# Shaping a nanobody against a Chloroflexota peroxiredoxin

The surface covered by the starting nanobody was a largely polar patch of loops, with adjoining strands and helices, on a thioredoxin-dependent peroxiredoxin from Chloroflexota. Exposed backbone groups lay among charged side chains and a few hydrophobic ones.

Target sequence: MVLNLGDKAPDFNLKSTDGSNISLDSLKGNKTILYFYPKDDTPGCTIEACEFRDSNEELQKLNVTVLGVSPDDEESHQQFTNKFGLNFPLLADPGAELAKTYGAWGERERQGKIIVGILRTTFAIDENGYISNIWPKVSPEGHAKEIIDWVKEN

Starting nanobody: QVQLVETGGGLVQPGGSLRLSCTASGFTFSDFAMRWVRQAPGKGLEWLSGINGYGDIPTYADSVKGRFTISRDNAKNTLYLQMNSLQPDDTAVYFCAAFGIIRSPERGLPSLTNYWGQGTQVTVSS

Backbone model:
Amino acid sequence: MVLNLGDKAPDFNLKSTDGSNISLDSLKGNKTILYFYPKDDTPGCTIEACEFRDSNEELQKLNVTVLGVSPDDEESHQQFTNKFGLNFPLLADPGAELAKTYGAWGERERQGKIIVGILRTTFAIDENGYISNIWPKVSPEGHAKEIIDWVKEN
Amino acid sequence: QVQLVETGGGLVQPGGSLRLSCTASGFTFSDFAMRWVRQAPGKGLEWLSGINGYGDIPTYADSVKGRFTISRDNAKNTLYLQMNSLQPDDTAVYFCAAFGIIRSPERGLPSLTNYWGQGTQVTVSS
């Protein structure tokens, strides 16, 4: 699926880090940053998560909720959270079904080869559940700052 | 133990005004973003307005922007919604809600936490 600005965000109801479910409906009323990453406790994914962790207090003061999404299960998310002191929920997306629905799945080149998997992609969802921005092909380093700057201007 | 109690609803004529209050107890009020949500008869929940924990960043749905004003008094643990220029399609049950990401007491894991009030009826009618 290809999402555009102004589209209704696809619904979800996924298990979060604490074992409870988080749904799109439960997030309405706040701006949400929903970021897709390939795998817990890998170098790029750790940089991205730690930079969001370090920015999370500022984002919460701006009424923004950060959620990470990966195919890892809740036990893996709990271990990743504990290891790096993450302070925002991670959603378990088995089979990357939500990533595919959001369009954060596809081909990318790695070391001269085409691989298929999670494309590091970030979505901003407004207070009414509509897509307000998309960051495709995210580079982990500096991304949380990029999000803060965008939220302050929008 | 957590409680959100809405007051200030009632019957008002078209063009009229109401001020809703929501008094919170059982949690640290300033740690939570607060929201007003309504449900008209036979309809789903409609988010109307939100405000951050400090109280300096209000947000509004397009349907109420310019007519409704959200505010909070953290010293009184109270959230407010000033509603002006009310019309019949504003008739609904109005809910106060608290939203935050806090660490669970037992495991220290980040948890999305929502608290809801029971709602107060607002009826706009001649």

All structures here were modeled, so every effect on binding is a prediction rather than a measurement. Numbering runs sequentially along each chain and follows no antibody scheme. Each trial mutated the parent sequence, meaning the best nanobody up to that point.

## The CDR2 edge and the base of CDR3

Trial 1 changed asparagine 52 to glutamine and serine 111 to tyrosine, and predicted affinity decreased. In CDR2, the longer Gln52 shifted its hydrogen bond from the backbone of target Lys61 to that of Gln60. In CDR3, Tyr111 still lay against target Asp18 but lacked serine's hydrogen bond to it. Either position may have needed the shorter side chain, and neither mutation was kept.

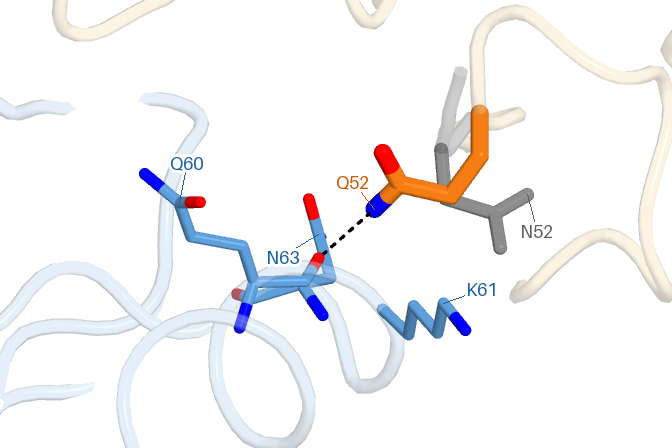
Asparagine 52 to glutamine beside target Gln60, Lys61 and Asn63, with the old side chain gray, the new one orange and target residues blue. Here and below, any dashes link polar atoms that lie close in one sampled model; some don't hold up in repeat predictions, and the text doesn't count them.

In trial 2, phenylalanine 99 to leucine was predicted to boost binding. At the base of CDR3, the ring had touched target Leu27, Asn30 and Thr65, whereas leucine retained only Asn30. Reduced contact does not explain a gain, though a smaller, more flexible side chain may have fitted this partly polar spot more easily. Leu99 entered the parent sequence.

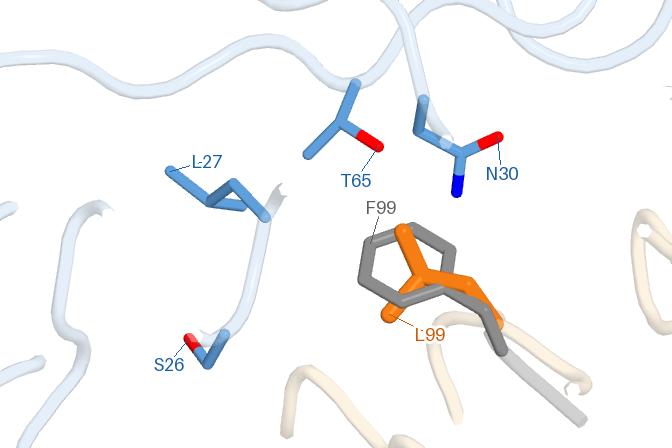
Phenylalanine 99 to leucine near target Leu27, Asn30 and Thr65.

## CDR1 and the body of CDR3

Trial 3 paired arginine 35 to asparagine with asparagine 114 to glutamine, and predicted affinity decreased sharply. Arg35 in CDR1 had hydrogen-bonded to the target backbone at Lys28, and Asn114 in CDR3 at Ser26. The nanobody now sat differently, with Asn35 grazing target Gln78 and Asn82, and Gln114 bonding to the backbone of target Thr81. One or both original bonds probably helped set the orientation. The parent sequence stood.

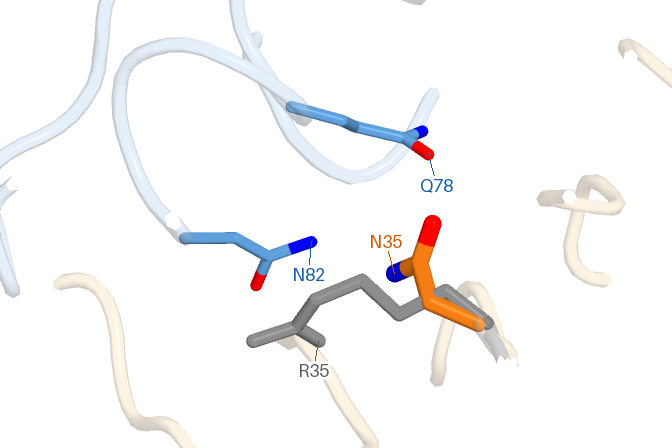
Arginine 35 to asparagine near target Gln78 and Asn82, with the old binder overlaid on the new pose.

Arginine 103 to phenylalanine and leucine 109 to glutamine, in trial 4, were predicted to diminish binding. Phe103 rested on target Asn87, which arginine had only brushed. Gln109 preserved leucine's contacts with target Thr17, Asp18 and Gln78 and added a hydrogen bond to Asn82. These contacts left the decline unexplained, and the pair was dropped.

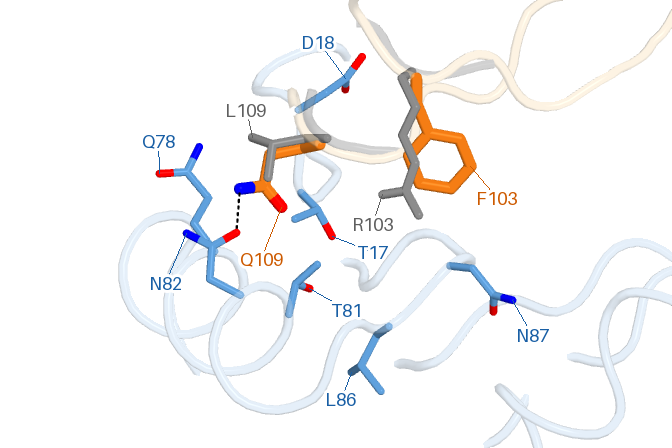
Leucine 109 to glutamine and arginine 103 to phenylalanine among target Asp18, Gln78, Asn82 and Asn87.

With arginine 107 to asparagine and proline 110 to isoleucine in trial 5, predicted affinity decreased greatly. The short Asn107 lost arginine's hydrogen bond to target Gln78. Ile110 remained against target Asn87 and Phe88 but exchanged Thr81 for Pro89. Losing arginine's reach, proline's rigidity or both may have unsettled CDR3, and neither mutation was retained.

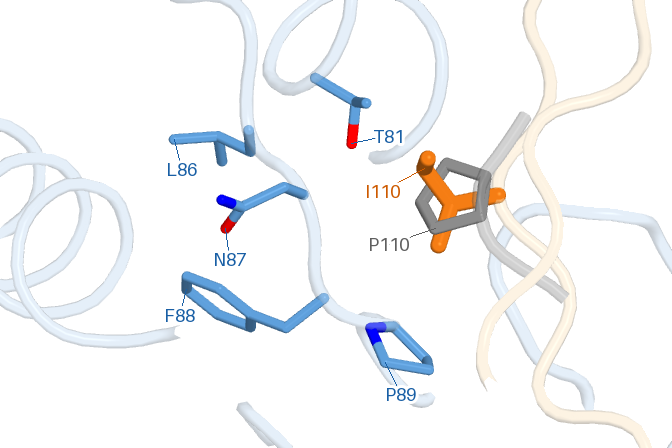
Proline 110 to isoleucine beside target Thr81, Asn87, Phe88 and Pro89.

## Around target Asn63 and Thr65

Trial 6 introduced alanine 33 to arginine and isoleucine 57 to tyrosine, which together were predicted to boost binding. Ala33 in CDR1 had scarcely reached the target, but arginine hydrogen-bonded to target Thr65 and the backbone of Asn63 and Val64. Its long chain and donor-rich tip suit exposed carbonyls. Tyr57 in CDR2 maintained contact with target Leu62, while its own backbone bonded to Asn63. Both joined the parent sequence, with their separate contributions unresolved.

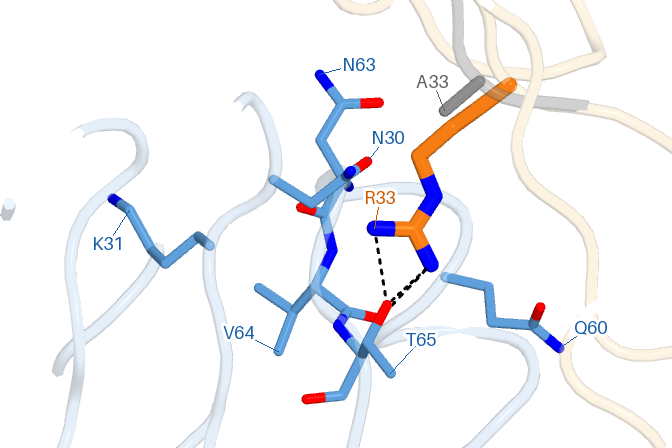
Alanine 33 to arginine near target Asn63, Val64 and Thr65.

Trial 7 changed arginine 33 to alanine and tyrosine 57 to valine, and predicted affinity decreased. Arginine's hydrogen bonds disappeared, and Val57 kept the backbone bond to target Asn63 but no longer reached Leu62. Both side chains may have been too short, and the parent sequence was unchanged.

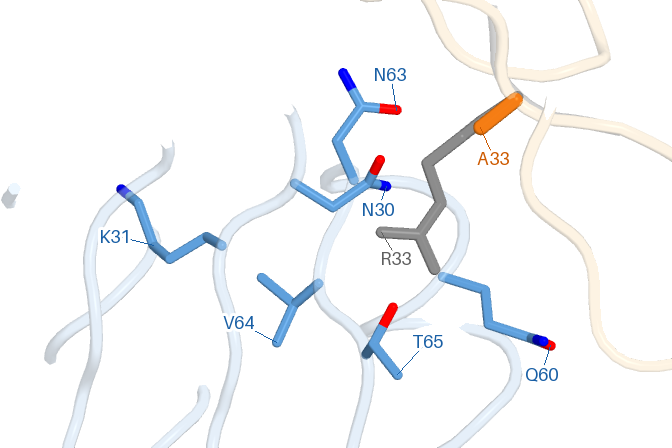
Arginine 33 to alanine near target Asn30, Asn63, Val64 and Thr65.

In trial 8, tyrosine 57 to glutamate and leucine 99 to phenylalanine were predicted to diminish binding severely. Glu57 lost contact with target Leu62, a poor partner for a carboxylate, while Phe99 regained target Leu27 and Thr65. Trial 2 had already favored leucine at position 99, so both mutations plausibly contributed. Both were discarded.

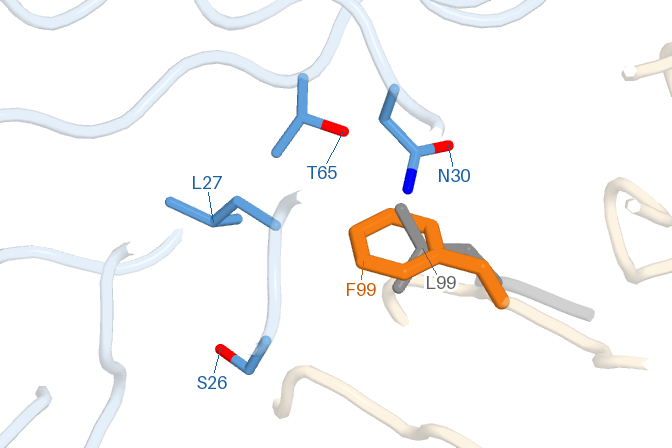
Leucine 99 to phenylalanine beside target Leu27, Asn30 and Thr65.

Leucine 112 to tryptophan stood alone in trial 9, and predicted affinity decreased. This CDR3 leucine had leaned on target Ile22, and the indole extended to Leu27 and Thr65 as well. Phe99 had touched those same residues, suggesting that the area accommodated aromatic bulk poorly. Leu112 stayed.

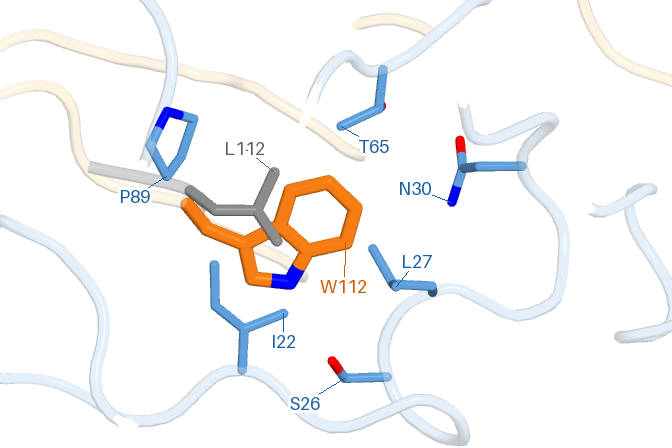
Leucine 112 to tryptophan near target Ile22, Leu27 and Thr65.

## The flanks at target Asp18 and Lys61

Trial 10 combined leucine 109 to tyrosine with serine 111 to glutamate, leaving predicted affinity about the same. Tyr109 spread onto target Thr81 and hydrogen-bonded to Asn82, while Glu111 replaced a hydrogen bond to target Asp18 with a nearby like charge. A gain may have offset a penalty, or both effects may have been small. The parent sequence was retained.

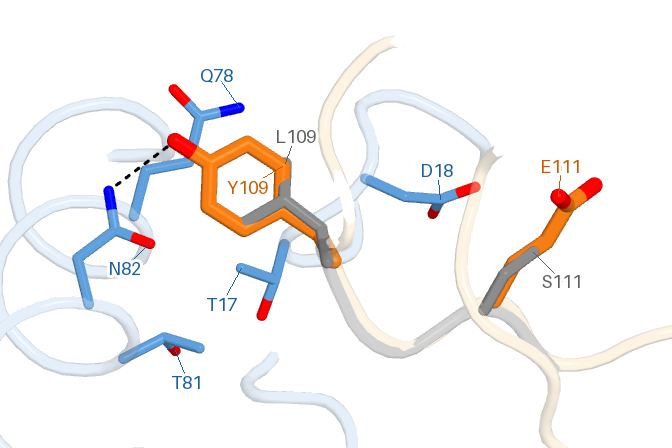
Leucine 109 to tyrosine and serine 111 to glutamate near target Asp18, Thr81 and Asn82.

After tyrosine 54 to glutamate and proline 110 to alanine in trial 11, predicted affinity held roughly steady. Glu54 in CDR2 formed a salt bridge with target Lys61, a kind of pairing that often yields little when exposed to water. Ala110 still met target Asn87 and Phe88, and binder Leu109 took over the contact with target Thr81. Proline thus seemed replaceable by a small residue, although neither mutation was adopted.

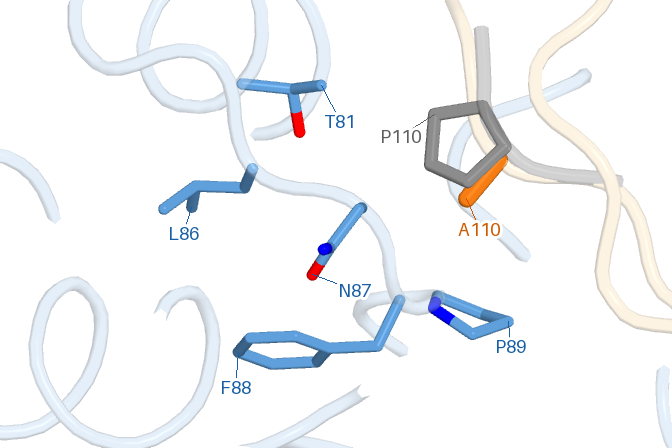
Proline 110 to alanine beside target Thr81, Asn87 and Phe88.

Trial 12, arginine 33 to methionine with asparagine 52 to glutamine, was predicted to diminish binding greatly. Met33 touched target Asn30 and Asn63 but could not donate arginine's hydrogen bonds. Gln52 stayed against target Lys61 yet lost the bonds to its backbone and to Asn63. Simple contact apparently could not replace this polar network, and the pair was set aside.

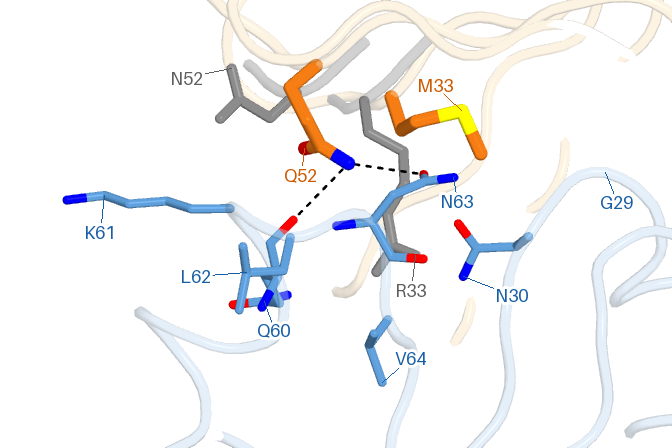
Arginine 33 to methionine and asparagine 52 to glutamine among target Asn30, Lys61, Asn63 and Val64.

Trial 13 changed glycine 53 to lysine in CDR2 and serine 104 to aspartate in CDR3, and predicted affinity increased. Neither position touched the target consistently, before or after. Elsewhere, binder Arg107 gained a hydrogen bond to the backbone of target Asp18, and binder Arg33 lost its bond to the backbone of target Asn63. The contacts offered no clear explanation, though an effect on loop shape or electrostatics was possible. Both mutations were carried forward.

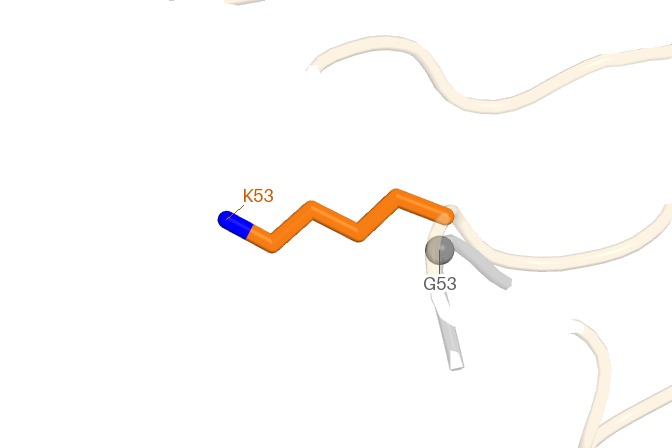
Glycine 53 to lysine, with no target residue near enough to be drawn.

In trial 14, asparagine 52 to proline was predicted to diminish binding sharply. Proline, lacking both a side-chain amide and a backbone NH, lost the hydrogen bonds to target Lys61 and Asn63. Binder Tyr54 also slipped off target Lys61. This single mutation suggested that Asn52 both anchored and shaped CDR2, and the asparagine remained.

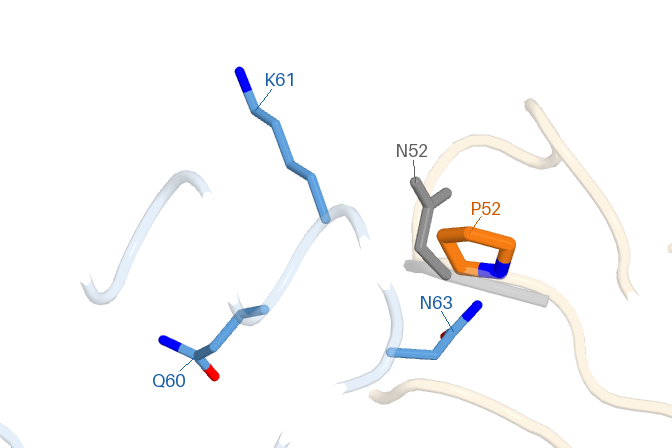
Asparagine 52 to proline near target Gln60, Lys61 and Asn63.

Tyrosine 54 to aspartate and leucine 109 to tyrosine, in trial 15, left predicted binding essentially unchanged. Asp54 only skimmed target Lys61. Tyr109 again bonded to target Asn82, but binder Arg107 lost its bond to target Asp18. As in trials 4 and 10, reaching Asn82 came with no net benefit, and the parent sequence stood.

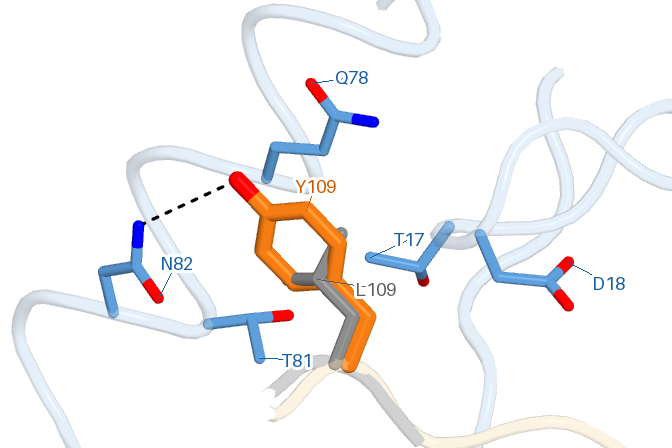
Leucine 109 to tyrosine beside target Thr17, Asp18, Gln78 and Asn82.

Trial 16 joined tyrosine 54 to glutamate with isoleucine 101 to asparagine, and predicted affinity hardly moved. Glu54 lay along target Lys61, this time without a salt bridge. In CDR3, Asn101 replaced isoleucine's glancing contacts with a hydrogen bond to target Asn56 and a closer fit against Gln60. Binder Arg33 meanwhile rearranged its contacts, perhaps offsetting any gain. Neither mutation was kept.

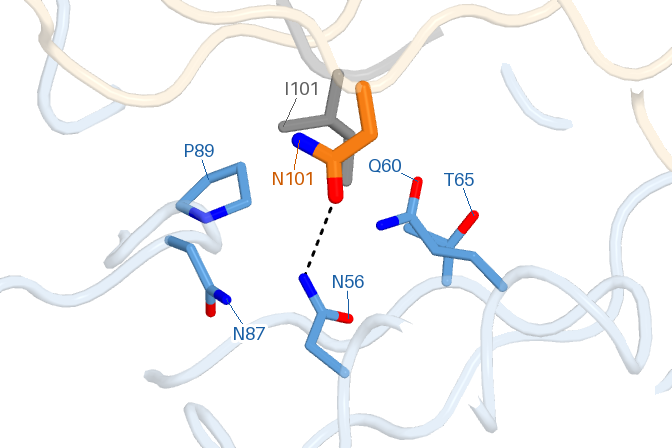
Isoleucine 101 to asparagine near target Asn56, Gln60 and Thr65.

Trial 17 changed tyrosine 57 to isoleucine and leucine 109 to isoleucine, and predicted affinity decreased. Ile109 touched the same target residues as leucine, whereas Ile57 lost target Leu62, despite having reached it in the starting design. That loss was a plausible but unisolated cause. A new salt bridge from binder Lys53 to target Glu57 did not compensate, and the mutations were dropped.

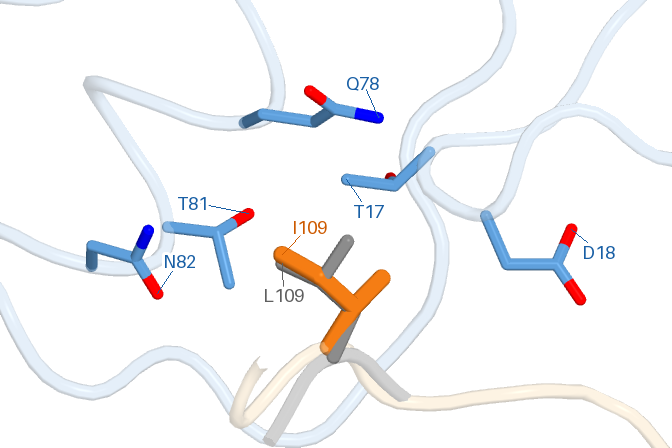
Leucine 109 to isoleucine beside target Thr17, Asp18 and Gln78.

## The whole interface

The best design came from trial 13, with predicted affinity far above that of the start. It carried alanine 33 to arginine, glycine 53 to lysine, isoleucine 57 to tyrosine, phenylalanine 99 to leucine and serine 104 to aspartate.

Final nanobody: QVQLVETGGGLVQPGGSLRLSCTASGFTFSDFRMRWVRQAPGKGLEWLSGINKYGDYPTYADSVKGRFTISRDNAKNTLYLQMNSLQPDDTAVYFCAALGIIRDPERGLPSLTNYWGQGTQVTVSS

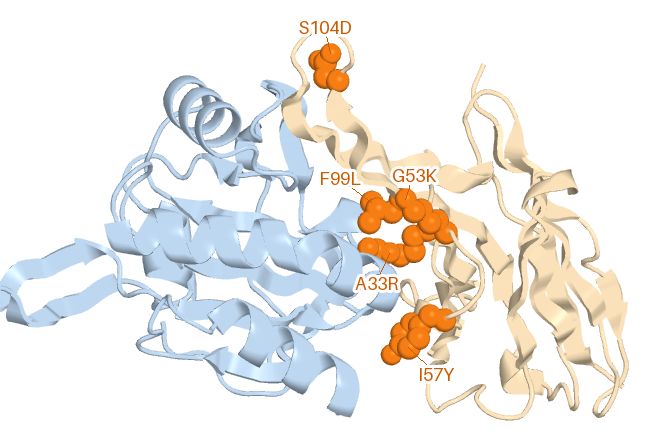
The final complex, with the target pale blue, the binder pale orange and side chains that differ from the start as orange spheres.

The predictions favored a binder that hydrogen-bonded to this target's exposed backbone, using long donors at Arg33 and Arg35 and a short amide at Asn52. Tyr57 covered target Leu62, while framework Trp47, never varied, met target Gly29. In CDR3, the favored design placed moderately sized leucines at 99, 109 and 112, with polar links from Arg103, Arg107, Ser111 and Asn114, although most of these were tested only in pairs. Lys53 and Asp104 were favored together without direct contact, and binder positions 54, 101, 109 and 110 tolerated some substitutions.

The predictions argued against aromatic bulk at binder positions 99 and 112, proline at 52, and combinations that removed the anchoring arginines or Tyr57. They favored preserving the hydrogen bonds to the target backbone over simply touching more of its surface.